Side-chain replacements in an antibody Fv modelled against a UPF0033 domain

The starting design is an antibody Fv that lies along the N-terminal segment and neighboring strands of a UPF0033 domain-containing protein from unclassified Candidatus Omnitrophota. All structures and binding effects described here are predicted by computation, not measured experimentally.

Target sequence: MPIIPKLRVDHSLDVRGVARPESYRKAVAQLQAMEENEVLELHLDEGEALNTIPYGLRAEGHEILISEPATTGVRLLVRKRALLT

Starting design: VH: QVQLVQSGAEVKKPGSSVKVSCKASGGILRSPYLSWVRQAPGQGLEWMGWINTINGETNYAQKFQGRVIITADESSNTAYMELNSLKSEDTAVYYCAKIFVVKDDDGVWTLLFAFDIWGQGTMVTVSS VL: DIVLTQTPLSLPVSLGDQASISCRSSQSLLDSDGDSYLHWYLQKPGQSPKLLIYKASNRESGVPDRFSGSGSGTDFTLKISRVEAEDLGVYFCSQANQYARITFGAGTKLELK

In silico complex, binder last:
């Protein structure tokens, strides 16, 4: 049997239309409330949000799994990771 | 809207190497199976390999194992395919392509091994 | 490795004809969910391939409804109910059943008589 990769989303957050720095703070707060290895679907605006938020989340230790365009903005799958050992 | 823009055409001598770039625009280059596919003139499509741009893992078609190196540079939003020890039969158009991802009503994202976004192609001509 | 066999390799048509293209897989493409992961592309001269049908029967966005895909497991068909000039080109089937190791059929050239 073939194995088709599937990723289950545990939480969703839409920060389109939310200005920096509040959009970033909401994303961080959501990830902090999640369990290790849970997946957040994060919906961002293109432009400044897309250019800054993913890099900030990686600096916090989280993983960006997939970046996909949407009708408006971009959807990211972000895996919650605790700070590295 | 995400687009894949490839480097320009190249003319190479047998025995040399070529490195073709594929830059994502309108999004971040994050694809678990970003692929390179080539097409010799008048011929069909031939999958060369993929890179998981999330973790750097690669998988190459048997035919190209040992000659192809696929890499990605996240800081420049660019993937690369390097083909070594070129022969005249490597004359082809080289494409990068992104796999199609669908989200179902249950919040599950499925990575379909179909390519929904293709680069414009890069002609590589190998001749003496 | 999974081999995809397309027939015919060349399909001469007149505009307005119905066209039918076959793809056979050397192994079953069924997933545990009952979906068959076979995909169809059209490549027009001088262009990159364009996805038409995914998972045997699902039309990609913007693909006219005159295109339909069918089949399951090992035998698949692409049909065009009424060929238009913009449909001319080479049709490929593809699959990635073994850990995303992708293979393509050899192609079927749809061309005017």
């Amino acid at each position: 049997m073939p194995i088709i990769p599937k990723l289950r989303v545990d939480h969703s957050l839409d920060v389109r239309g939310v200005a920096r720095p509040e959009s970033y703070r909401k994303a961080v707060a959501q990830l902090q409330a999640m369990e290790e290895n849970e997946v957040l679907e994060l919906h961002l605006d293109e432009g400044e949000a897309l250019n800054t938020i993913p890099y900030g989340l990686r600096a916090e230790g989280h993983e960006i799994l997939i970046s996909e365009p949407a009708t408006t903005g971009v959807r990211l799958l972000v895996r919650k990771r605790a700070l590295l050992t | 809207q995400v687009q894949l823009v490839q480097s320009g055409a190249e003319v190479k001598k047998p025995g040399s190497s070529v490195k073709v770039s594929c830059k994502a625009s309108g999004g971040i280059l994050r694809s678990p199976y970003l692929s390179w596919v080539r097409q010799a003139p008048g011929q069909g499509l031939e999958w060369m390999g993929w890179i998981n741009t999330i973790n750097g893992e690669t998988n190459y078609a048997q035919k190209f194992q040992g000659r192809v190196i696929i890499t990605a540079d996240e800081s420049s939003n660019t993937a690369y395919m390097e083909l070594n020890s070129l022969k005249s039969e490597d004359t082809a158009v080289y494409y990068c392509a992104k796999i199609f991802v669908v989200k179902d009503d249950d919040g599950v994202w499925t990575l379909l091994f179909a390519f929904d976004i293709w680069g414009q192609g890069t002609m590589v001509t190998v001749s003496s | 490795d999974i081999v995809l066999t397309q027939t015919p390799l060349s399909l001469p048509v007149s505009l307005g004809d119905q066209a039918s293209i076959s793809c056979r897989s050397s192994q079953s493409l069924l997933d545990s969910d009952g979906d068959s992961y076979l995909h169809w592309y059209l490549q027009k001269p001088g262009q990159s391939p364009k996805l038409l049908i995914y998972k045997a029967s699902n039309r990609e966005s913007g693909v006219p409804d005159r295109f339909s895909g069918s089949g399951s497991g090992t035998d698949f068909t692409l049909k065009i109910s009424r060929v238009e000039a913009e449909d001319l080109g080479v049709y490929f089937c593809s699959q990635a059943n073994q850990y995303a190791r992708i293979t393509f059929g050899a192609g079927t050239k749809l061309e005017l008589k």

Numbering is sequential along each chain and follows no antibody scheme. In CDR-H3, heavy Gly107, Trp109 and Leu111 form backbone hydrogen bonds with target Val9, Leu7 and Pro5, respectively. CDR-H1 lies near target Leu50 and Ser67, while CDR-L1 meets target Ile4 and Lys6. Each design is compared with the parent sequence, meaning the best one so far.

The first design combines heavy L111G and F113Y. Both original side chains rest against target Pro5, and the leucine also touches target Leu7. The result is a predicted loss. The tyrosine hydrogen-bonds to the backbone of target Ile3 and Ile4, but the glycine loses the leucine's packing and backbone bond, which may outweigh those additions.

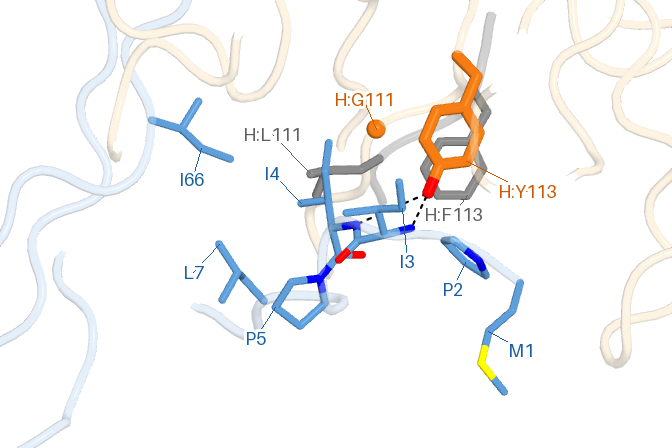
Heavy L111G and F113Y near target Ile3, Ile4, Pro5 and Leu7, with old side chains gray, new ones orange and target residues blue. These views use one predicted model apiece and draw its polar contacts as dashes; the discussion ignores those that don't recur across predictions.

Heavy F113L replaces the ring on target Pro5, while light L30G removes a side chain that grazes target Met1 and Pro2. Predicted affinity is about the same, and the parent sequence stays. Neither new residue holds a steady contact, though heavy Leu111 now reaches target Ile66. The ring may be dispensable, or the added packing may compensate.

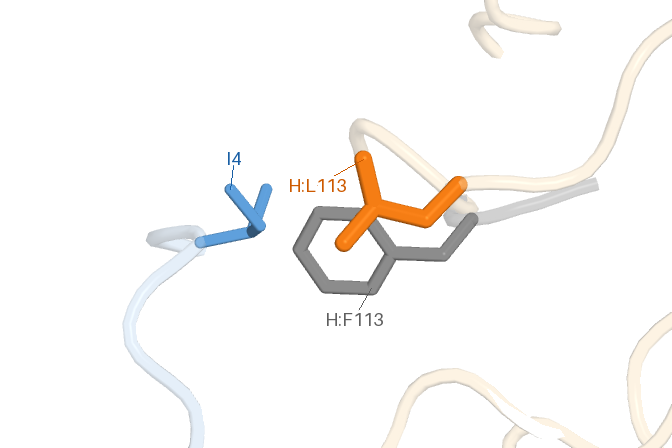
Heavy F113L near target Ile4, with the old binder superimposed on the new pose.

The next design pairs heavy V101L, at a valine lying against target Glu68, with light N58T, at a position without stable target contact. It is computed to be unfavorable. The complex cannot be placed reliably, so crowding by the longer leucine is only a possible explanation.

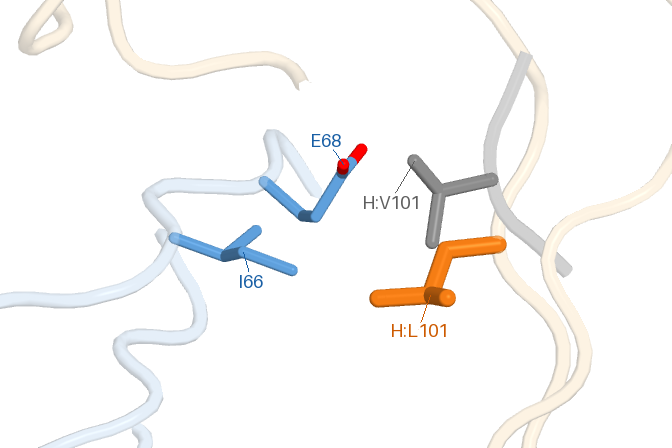
Heavy V101L beside target Ile66 and Glu68.

Heavy I28R changes the residue touching target Leu50, and light Y99S changes one with no persistent contact. This design is less likely to bind, by the model, and its orientation is uncertain. A long, charged side chain may suit the surface at target Leu50 poorly, but the two replacements are not separated.

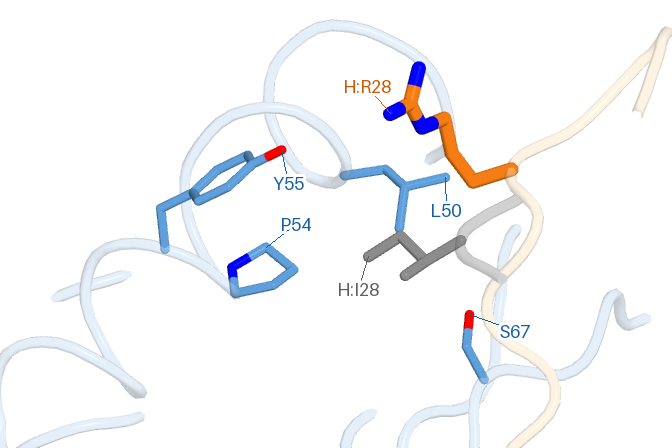
Heavy I28R with target Leu50, Pro54, Tyr55 and Ser67.

Heavy K98D reverses a charge paired with target Glu68, and heavy L111M alters the residue on target Pro5 and Leu7. The design is about level by the score and is not kept. The salt bridge disappears and the Fv shifts, while methionine preserves the leucine's interactions and adds target Ile66. The bridge thus seems inessential, at least alongside this extra packing.

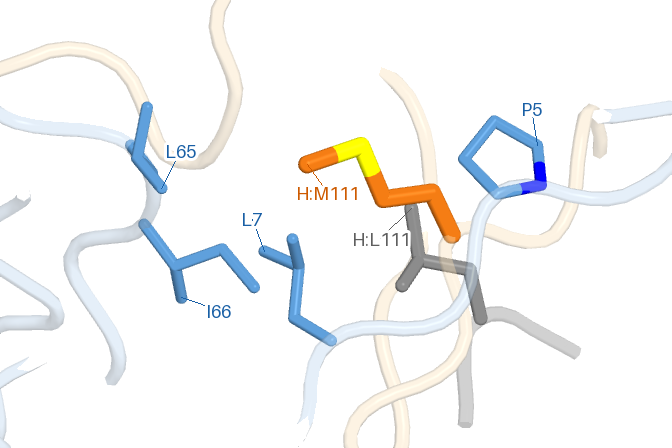
Heavy L111M among target Pro5, Leu7, Leu65 and Ile66.

In the light chain, D31I replaces a salt-bridge partner of target Lys6, and N97L replaces a residue that only brushes target Pro2 and Ile3. Predicted affinity is higher, and this becomes the parent sequence. Both new side chains pack against target Pro2 and Ile4, and light Leu97 forms a backbone hydrogen bond with target Ile3. Covering this nonpolar segment plausibly repays the lost charge pair.

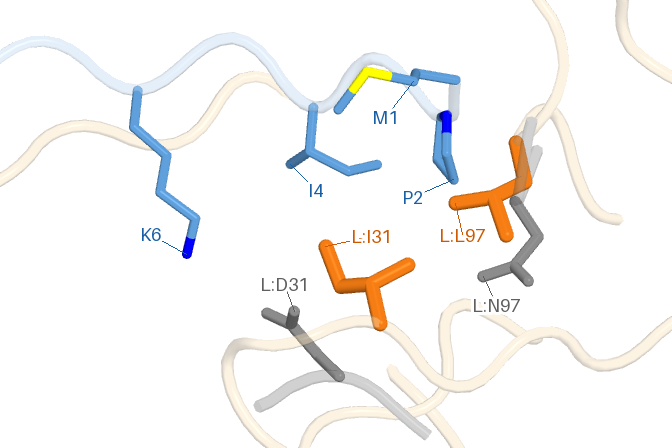
Light D31I and N97L with target Met1, Pro2, Ile4 and Lys6.

Heavy G27R adds a side chain where glycine skims target Glu46, while light D33Q neutralizes the remaining salt-bridge partner of target Lys6. A large predicted loss follows, with no dependable binding geometry. Leaving that lysine unpaired is one possible cause, and the bulky new arginine is another.

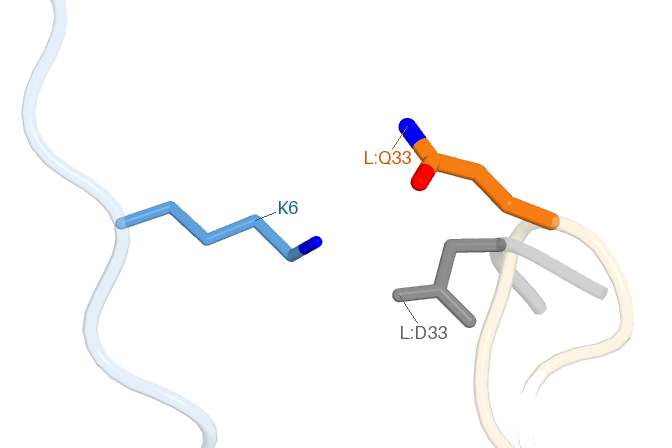
Light D33Q near target Lys6, with the variant superimposed on the earlier design's pose.

Heavy V101P and T110V alter a valine touching target Ile66 and Glu68 and a threonine touching target Lys6. The design is far inferior by the score, and its contacts cannot be assigned with confidence. Proline restricts the backbone and lacks an amide hydrogen, so it may distort CDR-H3, although the lost threonine hydroxyl could also matter.

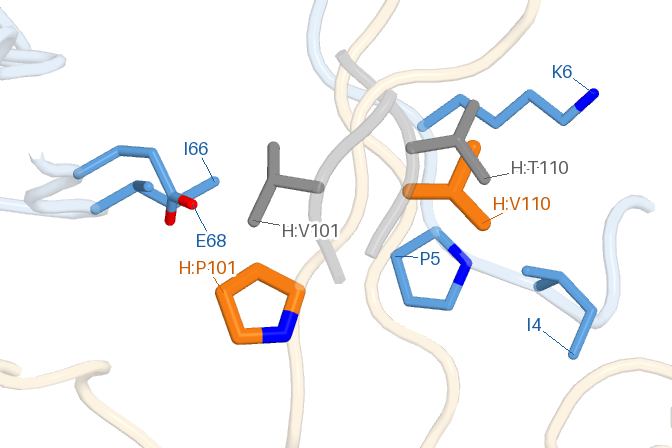
Heavy V101P and T110V with target Pro5, Lys6, Ile66 and Glu68.

Heavy V101P is then paired with light L97S, which replaces the leucine on target Pro2 and Ile4. Predicted affinity is much lower, and no reliable pose emerges. Suspicion falls on the proline shared with the previous design, but serine would also cover less of the nonpolar N-terminus.

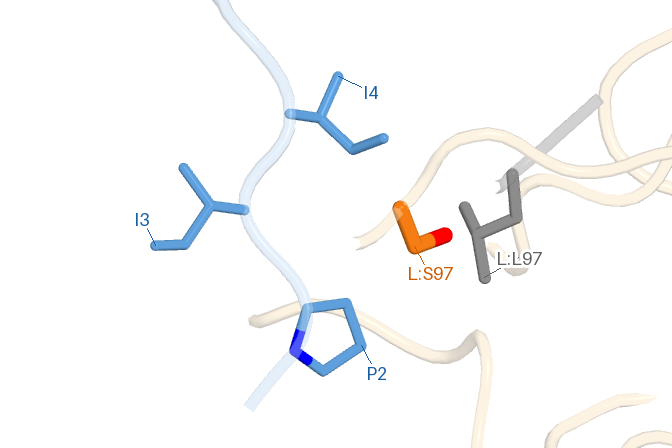
Light L97S beside target Pro2, Ile3 and Ile4.

Light D33A removes the carboxylate facing target Lys6, and light L97M changes the side chain on target Pro2 and Ile4. The pair is computed to be strongly unfavorable, leaving the Fv's placement unresolved. Both designs lacking light Asp33 fare badly, which suggests that its salt bridge matters, though neither isolates it.

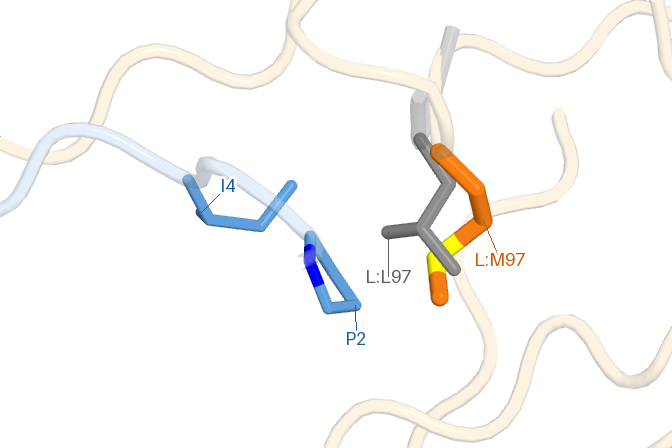
Light L97M near target Pro2 and Ile4, with the variant superimposed on the earlier design's pose.

Heavy G27F and I28N replace the glycine near target Glu46 and the isoleucine on target Leu50. They bring a predicted gain, and both are carried forward. Phenylalanine lies against target Pro69, while asparagine keeps the contact with target Leu50. Aromatic rings often pack well on proline, a reasonable explanation here, though either replacement may contribute.

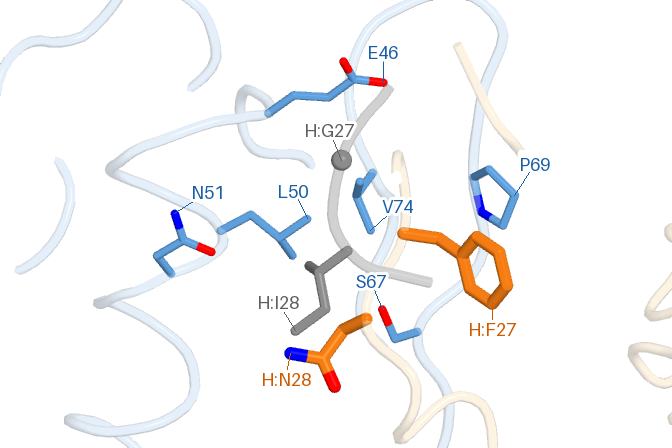
Heavy G27F and I28N with target Glu46, Leu50, Ser67 and Pro69.

Heavy F27G takes that ring off target Pro69, while heavy V108A shortens a side chain touching target Lys6 and Arg8. By the model, this design is much less likely to bind. Glycine makes no lasting contact, and alanine retains only target Arg8. Heavy Gly107 also loses its backbone bond to target Val9. Reduced packing and a frayed backbone pairing probably outweigh a new salt bridge between heavy Asp106 and target Arg8.

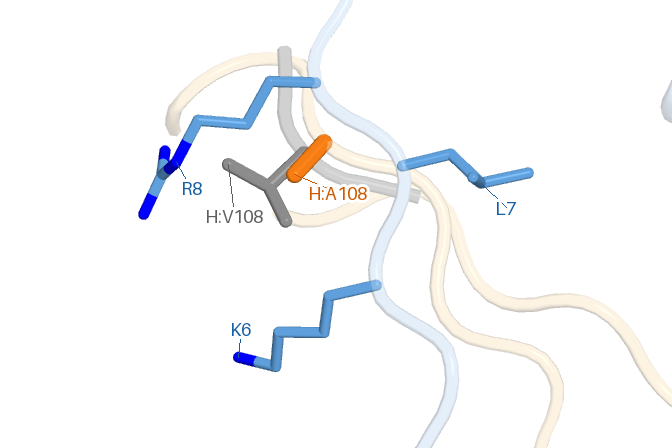
Heavy V108A beside target Lys6, Leu7 and Arg8.

Heavy R30L replaces an arginine close to target Arg58, and heavy P32N replaces a proline resting on target Ile66. The design is superior by the score and becomes the parent sequence. Heavy Asn32 hydrogen-bonds to the backbone of target Ser67, and heavy Ser31 gains a bond to the same residue and packing on target Ile66. The leucine scarcely reaches target Arg58, which loses its salt bridge to heavy Glu74. Relief of charge repulsion and the added hydrogen bonds may both help.

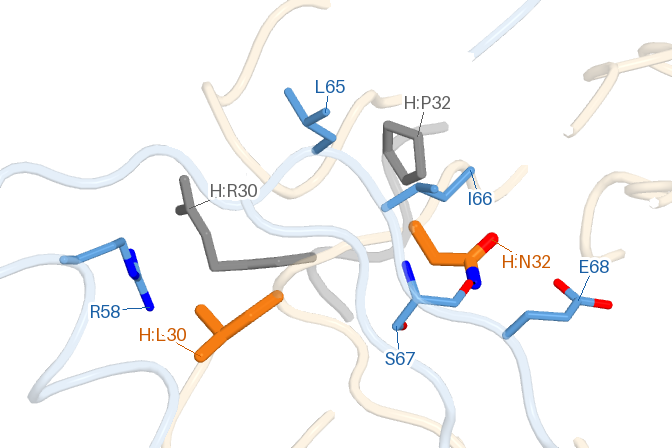
Heavy R30L and P32N with target Arg58, Ile66 and Ser67.

Light Q98N alters a residue with no stable contact, and light Y99E alters one that grazes target Met1 and Ile3. Predicted affinity is essentially unchanged, so neither is adopted. Both new residues touch the target's N-terminus only faintly, consistent with peripheral positions.

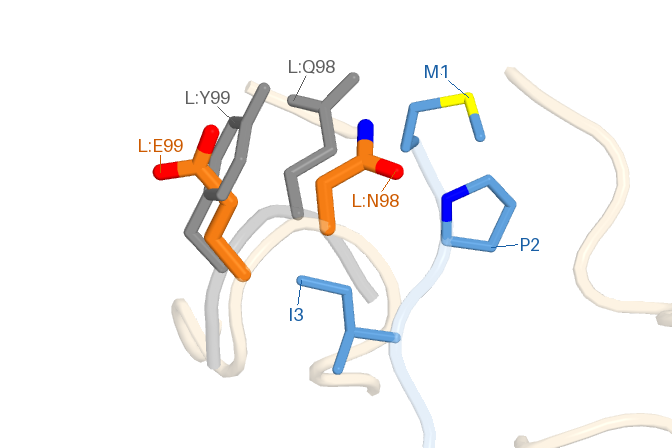
Light Q98N and Y99E near target Met1, Pro2 and Ile3.

Heavy K98R changes the lysine that pairs with target Glu68 and touches Pro69, while heavy G107V changes the glycine bonded to target Val9. The predicted loss is large. Arginine forms no salt bridge, valine keeps the backbone bond, and heavy Asn28 and Ser31 lose their bonds to target Ser67, although target Lys6 gains partners. Since the bridge was lost earlier without a net penalty, disturbed CDR-H1 contacts or strain at the valine may matter more; the contacts do not settle the cause.

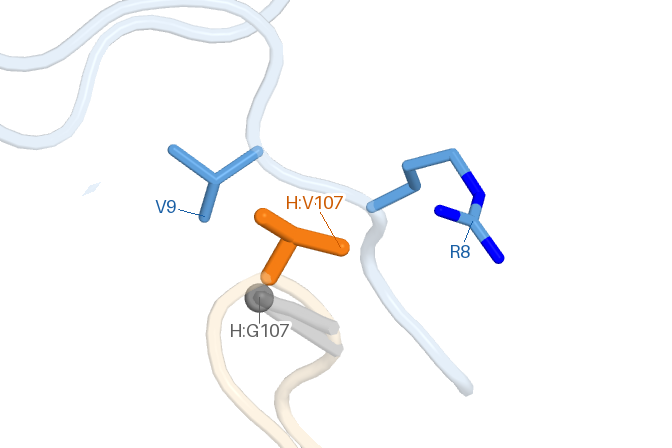
Heavy G107V beside target Arg8 and Val9.

The best design overall carries heavy G27F, I28N, R30L and P32N with light D31I and N97L. It is far superior to the start by the score, and its interface is predicted with moderate confidence.

Final design: VH: QVQLVQSGAEVKKPGSSVKVSCKASGFNLLSNYLSWVRQAPGQGLEWMGWINTINGETNYAQKFQGRVIITADESSNTAYMELNSLKSEDTAVYYCAKIFVVKDDDGVWTLLFAFDIWGQGTMVTVSS VL: DIVLTQTPLSLPVSLGDQASISCRSSQSLLISDGDSYLHWYLQKPGQSPKLLIYKASNRESGVPDRFSGSGSGTDFTLKISRVEAEDLGVYFCSQALQYARITFGAGTKLELK

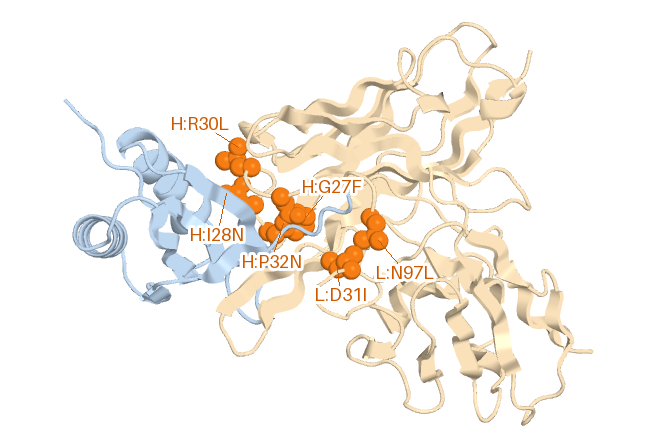
The whole final complex, with the target pale blue, the binder pale orange and side chains that differ from the start as orange spheres.

Against this target, the predictions favor a CDR-H3 that pairs its backbone with target Pro5, Leu7 and Val9. Heavy Trp109, never varied, packs across the target's strands, and heavy position 111 suits a sizable nonpolar residue such as leucine or methionine. They also favor aliphatic side chains at light 31 and 97 over the target's nonpolar N-terminus, with light Asp33 retained for target Lys6. In CDR-H1, the preferred combination is an aromatic ring at heavy 27 on target Pro69, an uncharged residue at heavy 30 near target Arg58, and small polar residues at heavy 28, 31 and 32 around target Ser67. Changes to avoid, each seen only alongside a second replacement, are proline or leucine at heavy 101, arginine at heavy 27, 28 or 98, valine at heavy 107, trimming heavy 108 or 111, and neutralizing light Asp33.